# Reviewing a minibinder against a YopX family protein

The target is a YopX family protein from Muribaculum intestinale, possibly a single domain of it. Its site consists mostly of strands and loops, mixing hydrophobic side chains and accessible backbone with a few charges.

Target sequence: MRTIKFKGKRVKDGQWIYGNLADYSFSVLQNTINKKVIFSNIVSFATDNFGFVVNDCEVDPATVGQFTGLLDKNGNEIYEGDILLLNTTGLREHCIVEWNSEKAGWCISLKVAGKWTLGVRTLGAWMNEADFRIQGNRFDNPELLNEK

Starting binder: SEIERYIRILERILARMQDPENRELIQEVIDMLREALEYYAPDDPFSRSARRNARILIEWFRGQ

Here is the predicted structure of the unmutated complex.
Amino acid sequence: MRTIKFKGKRVKDGQWIYGNLADYSFSVLQNTINKKVIFSNIVSFATDNFGFVVNDCEVDPATVGQFTGLLDKNGNEIYEGDILLLNTTGLREHCIVEWNSEKAGWCISLKVAGKWTLGVRTLGAWMNEADFRIQGNRFDNPELLNEK
Amino acid sequence: SEIERYIRILERILARMQDPENRELIQEVIDMLREALEYYAPDDPFSRSARRNARILIEWFRGQ
């Protein structure tokens, strides 16, 4: 069975948290508030802990990334938005894990002719011939994307 | 040379490529390789960049 899980940066402290992604909506004075939340420790629907959800589970929506189902060469889980070091004979390049809607799959973006370009070859297909190591992600490590 | 080999490979890929955006990208890298071959030493940053771009495209379209 395919594992479905996400990561995101928690708003209160910027720490990466992992688990189930949900939309959490509530009303304050007739205004609807919507938040993205990630939780892995909630095992009961009986908890009405508004404070826990808002303070401990809220993530920045821009940082939310899905688990690809793939591991890097060190056995670490690869998520959407991760920066990988692609290593094969003739290539040693940073790349970004992105969803390619046209291929319906996880692909990588590489800098080609000065432009970050989302490739057509899936990450899984690359892994038959190349090693990948997680180096960071585009939110914590944007400096890795400015190298030549 | 390595540049000449990459040009030949990319030209074969281009000959069967139908997607307009991919065709344009492949042609751009072929043009960079030809410029590198004619005007730049093999160790020049331009030549290294042209070969790097070529290797990426060759791997992207491998088996197609």
């Amino acid at each position: 069975m395919r594992t479905i899980k996400f990561k995101g940066k928690r708003v209160k402290d910027g720490q990466w948290i992992y688990g189930n992604l949900a939309d959490y909506s509530f009303s304050v004075l007739q205004n609807t508030i919507n938040k993205k939340v990630i939780f892995s420790n909630i095992v009961s629907f009986a908890t009405d802990n508004f404070g826990f959800v808002v303070n401990d589970c809220e993530v920045d929506p821009a940082t939310v990334g899905q688990f690809t189902g793939l591991l890097d060469k060190n056995g670490n889980e690869i998520y959407e938005g991760d920066i990988l070091l692609l290593n094969t004979t003739g290539l040693r390049e940073h790349c970004i894990v992105e969803w390619n809607s046209e291929k319906a799959g996880w692909c990588i973006s590489l800098k080609v002719a000065g432009k970050w370009t989302l490739g057509v070859r899936t990450l899984g297909a690359w892994m038959n011939e190349a090693d990948f190591r997680i180096q960071g992600n585009r939110f914590d490590n944007p400096e890795l994307l400015n190298e030549k | 040379s390595e540049i000449e080999r990459y040009i030949r490979i990319l030209e074969r890929i281009l000959a069967r490529m139908q997607d307009p955006e991919n065709r344009e990208l492949i042609q751009e890298v072929i043009d960079m390789l030809r410029e590198a071959l004619e005007y730049y030493a093999p160790d020049d940053p331009f030549s290294r960049s042209a070969r790097r771009n070529a290797r990426i495209l060759i791997e992207w379209f491998r088996g197609q």

The 64-residue binder engages mainly through its third helix, with help from its second. Residues numbered up to 64 below are the binder's, and all higher numbers are the target's. Every structure and outcome here is computed, with no experiment behind it.

## 1. S47A and W60Y

Both positions lie in helix 3. S47 has no steady target contact, while W60 rests against L110, V112, T117, G119 and W126. The pair appears beneficial to predicted binding and is carried forward.

A47 also stays clear of the target. Y60 trades V112 for L118 and hydrogen-bonds to the backbone of I108, L110 and T117. A ring tipped with a hydroxyl plausibly suits this partly polar pocket, though neither edit is tested alone.

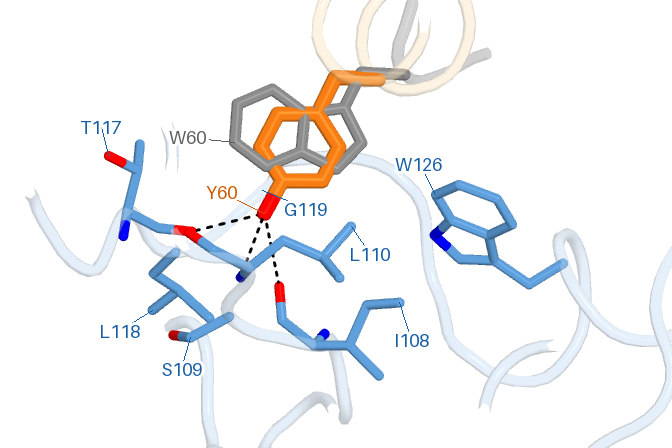
W60Y near I108, L110, T117 and W126, with the old side chain gray, the new one orange and target residues blue. In every panel, a dashed line is a polar contact in that particular model; the description keeps to bonds found in a majority of the models.

## 2. R52K and Y60I

R52, in helix 3, forms a salt bridge with E93 and a hydrogen bond to the K111 backbone, while Y60 occupies its pocket. This mutant's predicted binding is weaker than that of the best design so far.

K52 keeps only the salt bridge. I60 touches L110 and T117 and makes a backbone bond with V120, but tyrosine's hydrogen bonds are gone. Either loss could be responsible.

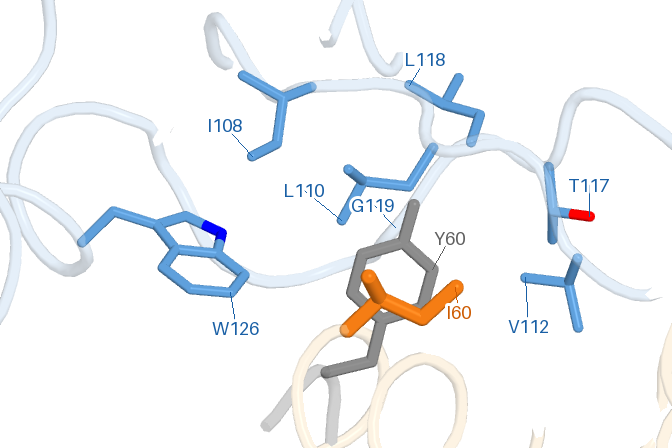
Y60I among I108, L110, T117 and W126.

## 3. E59H

E59, in helix 3, touches W126 and forms a salt bridge with R121, but sits near the like-charged E129. With E59H introduced, modelled binding improves, and the edit stays.

H59 retains W126 and the backbone bond to R121, replaces the salt bridge with a hydrogen bond, and adds L91. Relief of repulsion and extra packing probably outweigh the lost ion pair.

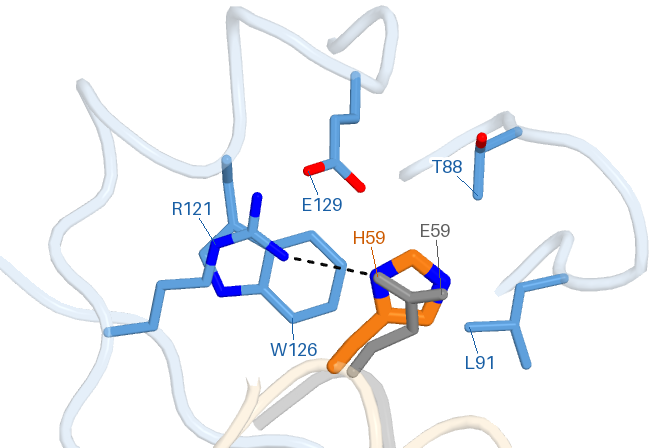
E59H beside L91, R121, W126 and E129.

## 4. E21D and I56A

E21, in helix 2, makes no lasting target contact, whereas I56, in helix 3, nestles against L91, L110 and V112. This mutant's predicted affinity is far lower.

No reliable binding pose emerges. Removing most of a central hydrophobic side chain is the likelier cause, although E21D may contribute.

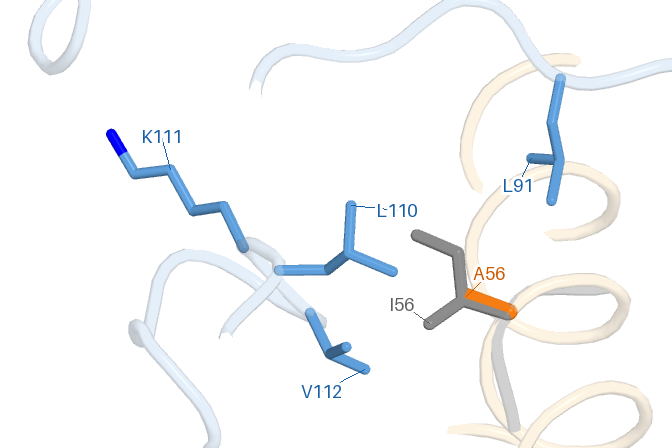
I56A laid onto the earlier design's pose, with L91, L110 and V112.

## 5. N53V and Q64Y

N53, in helix 3, touches V112 and hydrogen-bonds to the A113 backbone. The terminal Q64 only grazes K103 and V120. For predicted binding, the pair is very harmful.

The mutant cannot be placed with confidence. Valine lacks asparagine's hydrogen-bonding amide and is a modest helix former, but the bulkier terminus could also matter.

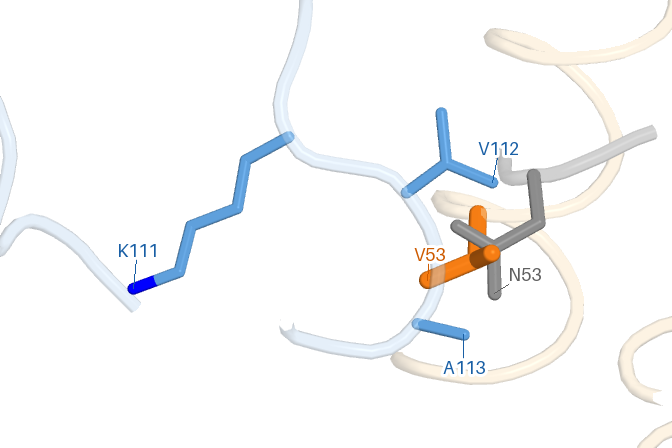
N53V beside K111, V112 and A113.

## 6. F61Y and G63N

F61, at the end of helix 3, leans on V120, and G63 in the tail has no steady partner on the target. The edits appear beneficial to computed binding, and both join the best design so far.

Y61 still meets V120, and N63 gains no steady contact, so these contacts leave the improvement unexplained.

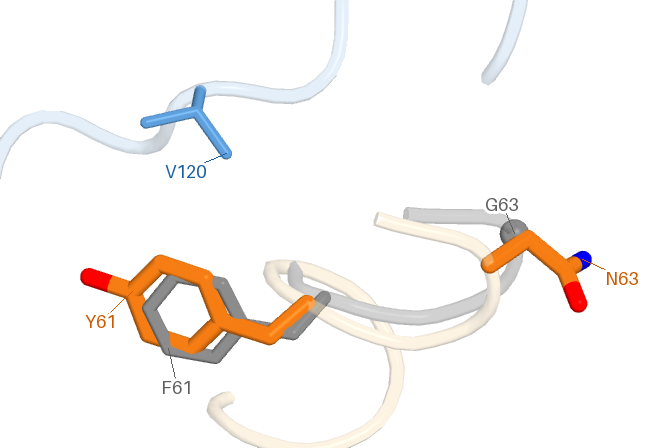
F61Y and G63N, shown with V120.

## 7. L57F

L57, in helix 3, lies against V112. The mutant's predicted binding is weaker than that of the best design so far.

F57 touches the same residue and nothing more. The ring may fit less comfortably, but the contacts show no clear cause.

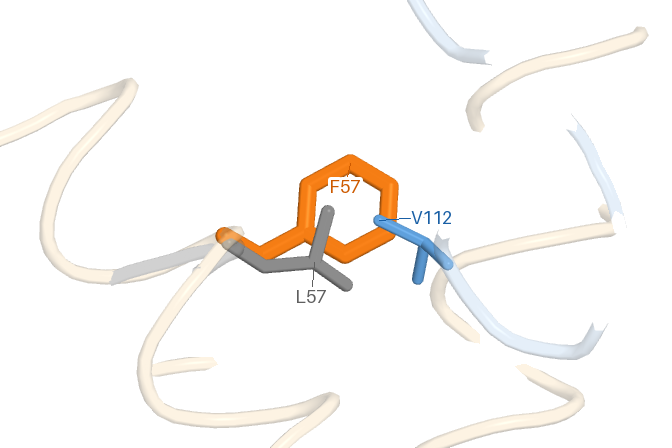
L57F next to V112.

## 8. R52N and Q64N

R52 links E93 with the K111 backbone, and Q64 now rests on V120. When both become asparagine, modelled binding weakens.

N52 hydrogen-bonds to E93 but loses the salt bridge and K111, while N64 lets go of V120. Shorter reach at both positions and the missing charge are plausible causes.

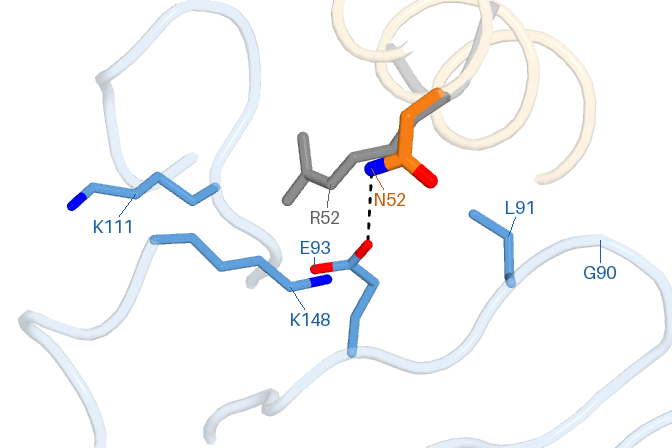
R52N near L91, E93 and K111.

## 9. Y60F and Y61L

Y60 bonds to the backbone lining its pocket, and Y61 contacts V120. Computed affinity is much lower for this mutant.

The model finds no trustworthy pose. Phenylalanine lacks the hydroxyl, yet the I60 mutant still docks without one, so that loss is probably not the whole explanation. Removing the ring at 61 may matter too.

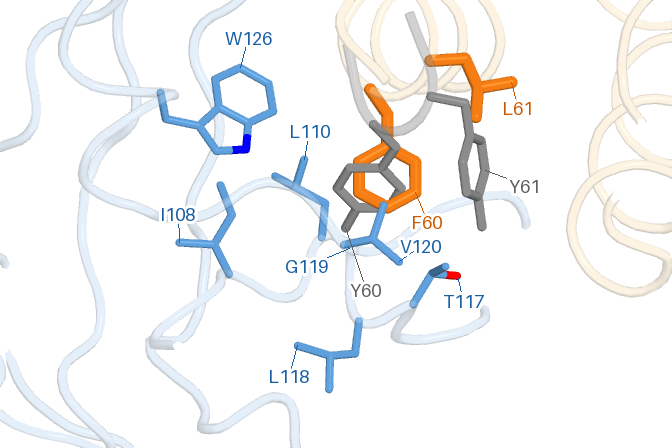
Y60F and Y61L with I108, L110, T117, V120 and W126.

## 10. R52M

R52 holds both E93 and the K111 backbone. Changing it to methionine is harmful to predicted binding.

M52 lies against L91 and E93 but makes neither polar interaction. This lone edit suggests that a long hydrophobic chain cannot replace arginine's charged, hydrogen-donating tip.

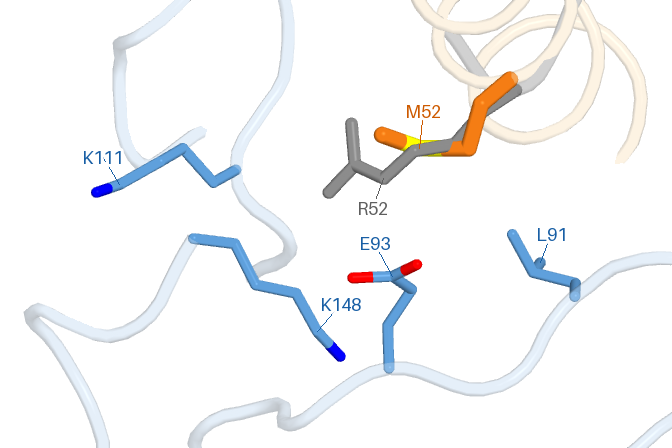
R52M beside L91, E93 and K111.

## 11. L25A and H59P

L25, in helix 2, touches V112 and T117, while H59 engages L91, R121 and W126. Together the edits appear severely detrimental to modelled binding.

No convincing complex forms. Proline likely distorts helix 3 and alanine removes supporting bulk, but their effects cannot be separated.

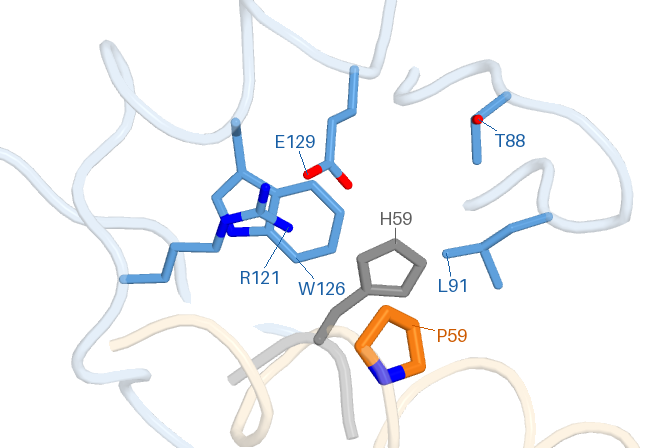
H59P among L91, R121, W126 and E129.

## 12. H59F and Y60M

H59 hydrogen-bonds to R121, and Y60 to the pocket's backbone. Predicted binding of this mutant is weaker than that of the best design so far.

F59 spreads across L86, T88, L91, W126 and A130, and M60 touches L110, T117 and W126, but both lose their hydrogen bonds. Elsewhere, R52 switches from the K111 backbone to that of K148, and Y61 leaves V120. Broader hydrophobic contact at 59 apparently does not compensate.

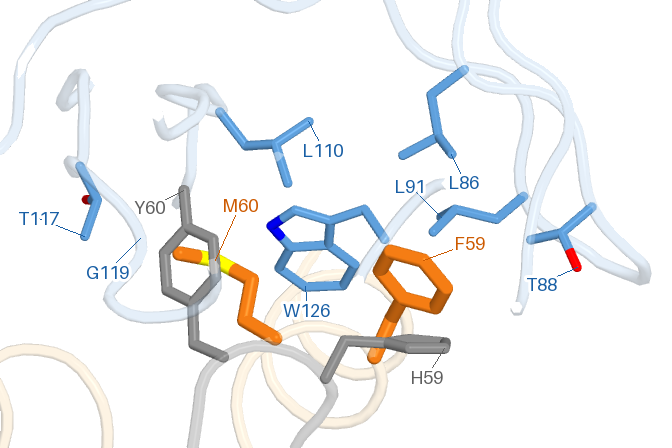
H59F and Y60M with L86, L91, L110, T117 and W126.

## 13. L25A and L57P

Both leucines contact V112, and L25 also reaches T117. With these edits introduced, computed binding weakens drastically.

There is no dependable pose. Proline probably disrupts the main binding helix, and since L25A again accompanies a proline, its own cost remains unknown.

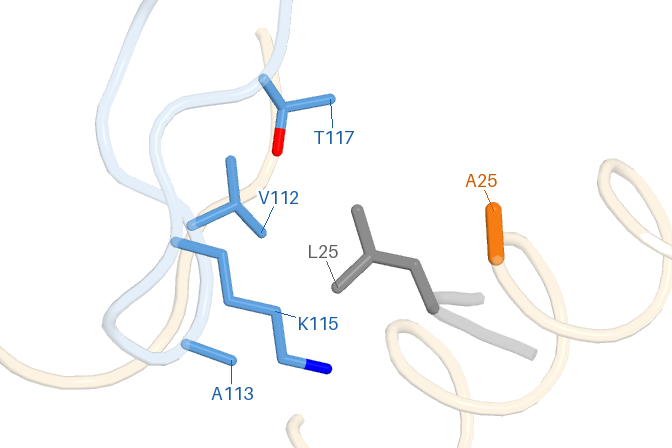
L25A laid onto the earlier design's pose, with V112 and T117.

## 14. N53Y

N53 touches V112 and bonds to the A113 backbone. The mutant's predicted affinity is lower.

Y53 lies against both residues without the hydrogen bond, and neighbouring R52 loses its bond to K111. A small polar side chain seems better suited to this stretch of backbone.

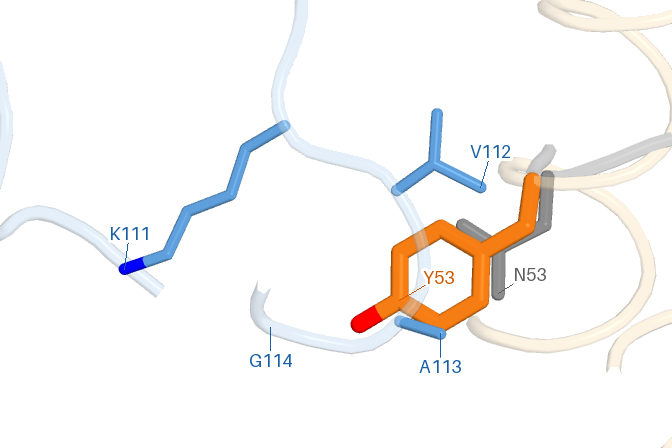
N53Y beside K111, V112 and A113.

## 15. E28K and R52E

E28, in helix 2, touches A113 and forms a salt bridge with K115, while R52 pairs with E93. The double reversal is very harmful to predicted binding.

The mutant has no credible pose. Each edit would turn an attraction into a repulsion, so either or both may be responsible.

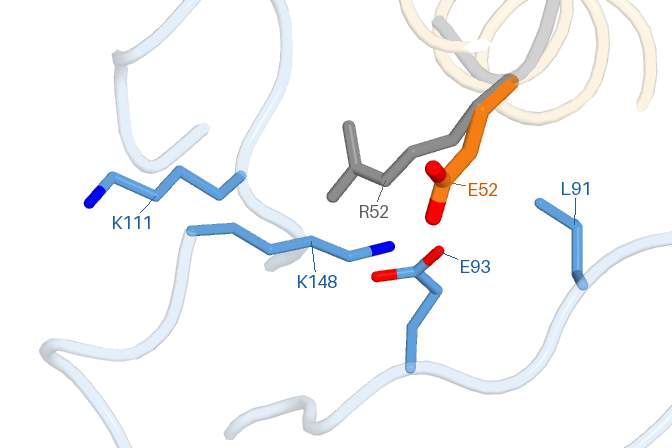
R52E laid onto the earlier design's pose, with E93 and K111.

## 16. R52F and Y60K

R52 secures E93 and K111, and Y60 sits between L110 and W126. These edits appear strongly detrimental to modelled binding.

Docking becomes unreliable. Phenylalanine cannot form the salt bridge, and lysine would put a charge into a largely hydrophobic pocket, which likely compounds the loss.

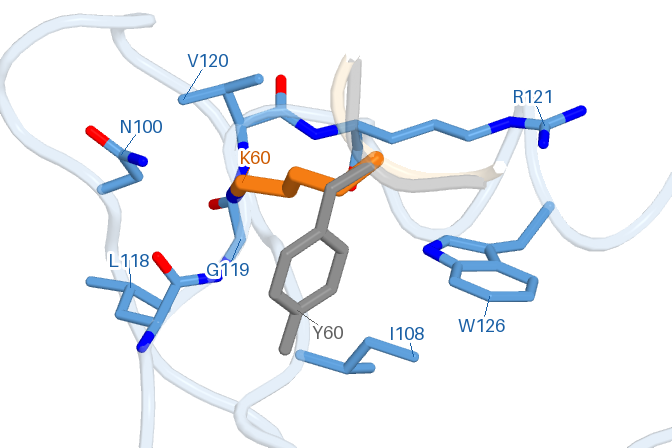
Y60K laid onto the earlier design's pose, with I108, L118, R121 and W126.

## The best design and what the target wants

The best design overall is mutant 6, carrying S47A, E59H, W60Y, F61Y and G63N. Its interface is confidently modelled, and its predicted binding is far better than the starting binder's.

Final binder: SEIERYIRILERILARMQDPENRELIQEVIDMLREALEYYAPDDPFARSARRNARILIHYYRNQ

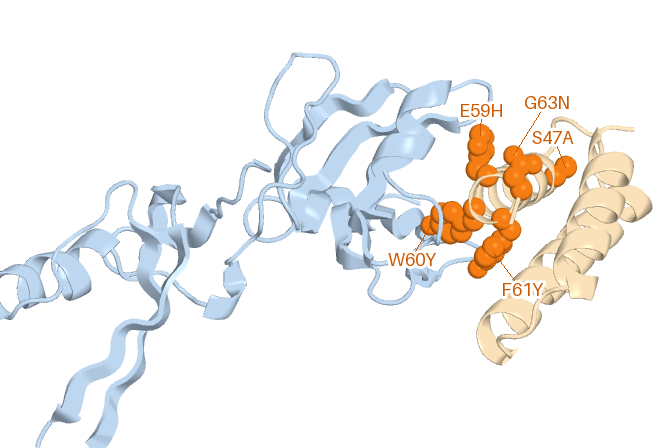
The final complex, with the target pale blue, the binder pale orange and side chains that differ from the start as orange spheres.

The predictions favor an unbroken third helix that combines hydrophobic packing with hydrogen bonds to the target's backbone. At 60 they favor tyrosine, which offers both, although it is only ever changed alongside another position. Single edits support arginine at 52 for E93 and K111, asparagine at 53 for A113, leucine over phenylalanine at 57, and histidine over glutamate at 59, near R121 and E129.

With less direct evidence, they favor hydrophobic bulk at 56 against L91, L110 and V112, and an aromatic ring at 61 against V120. L25, E28 and R55 add support in the model, but their individual worth is untested. The predictions argue against prolines in helix 3, reversed charges opposite E93 or K115, a charge in the pocket at 60, and giving up well-placed hydrogen bonds for more hydrophobic contact.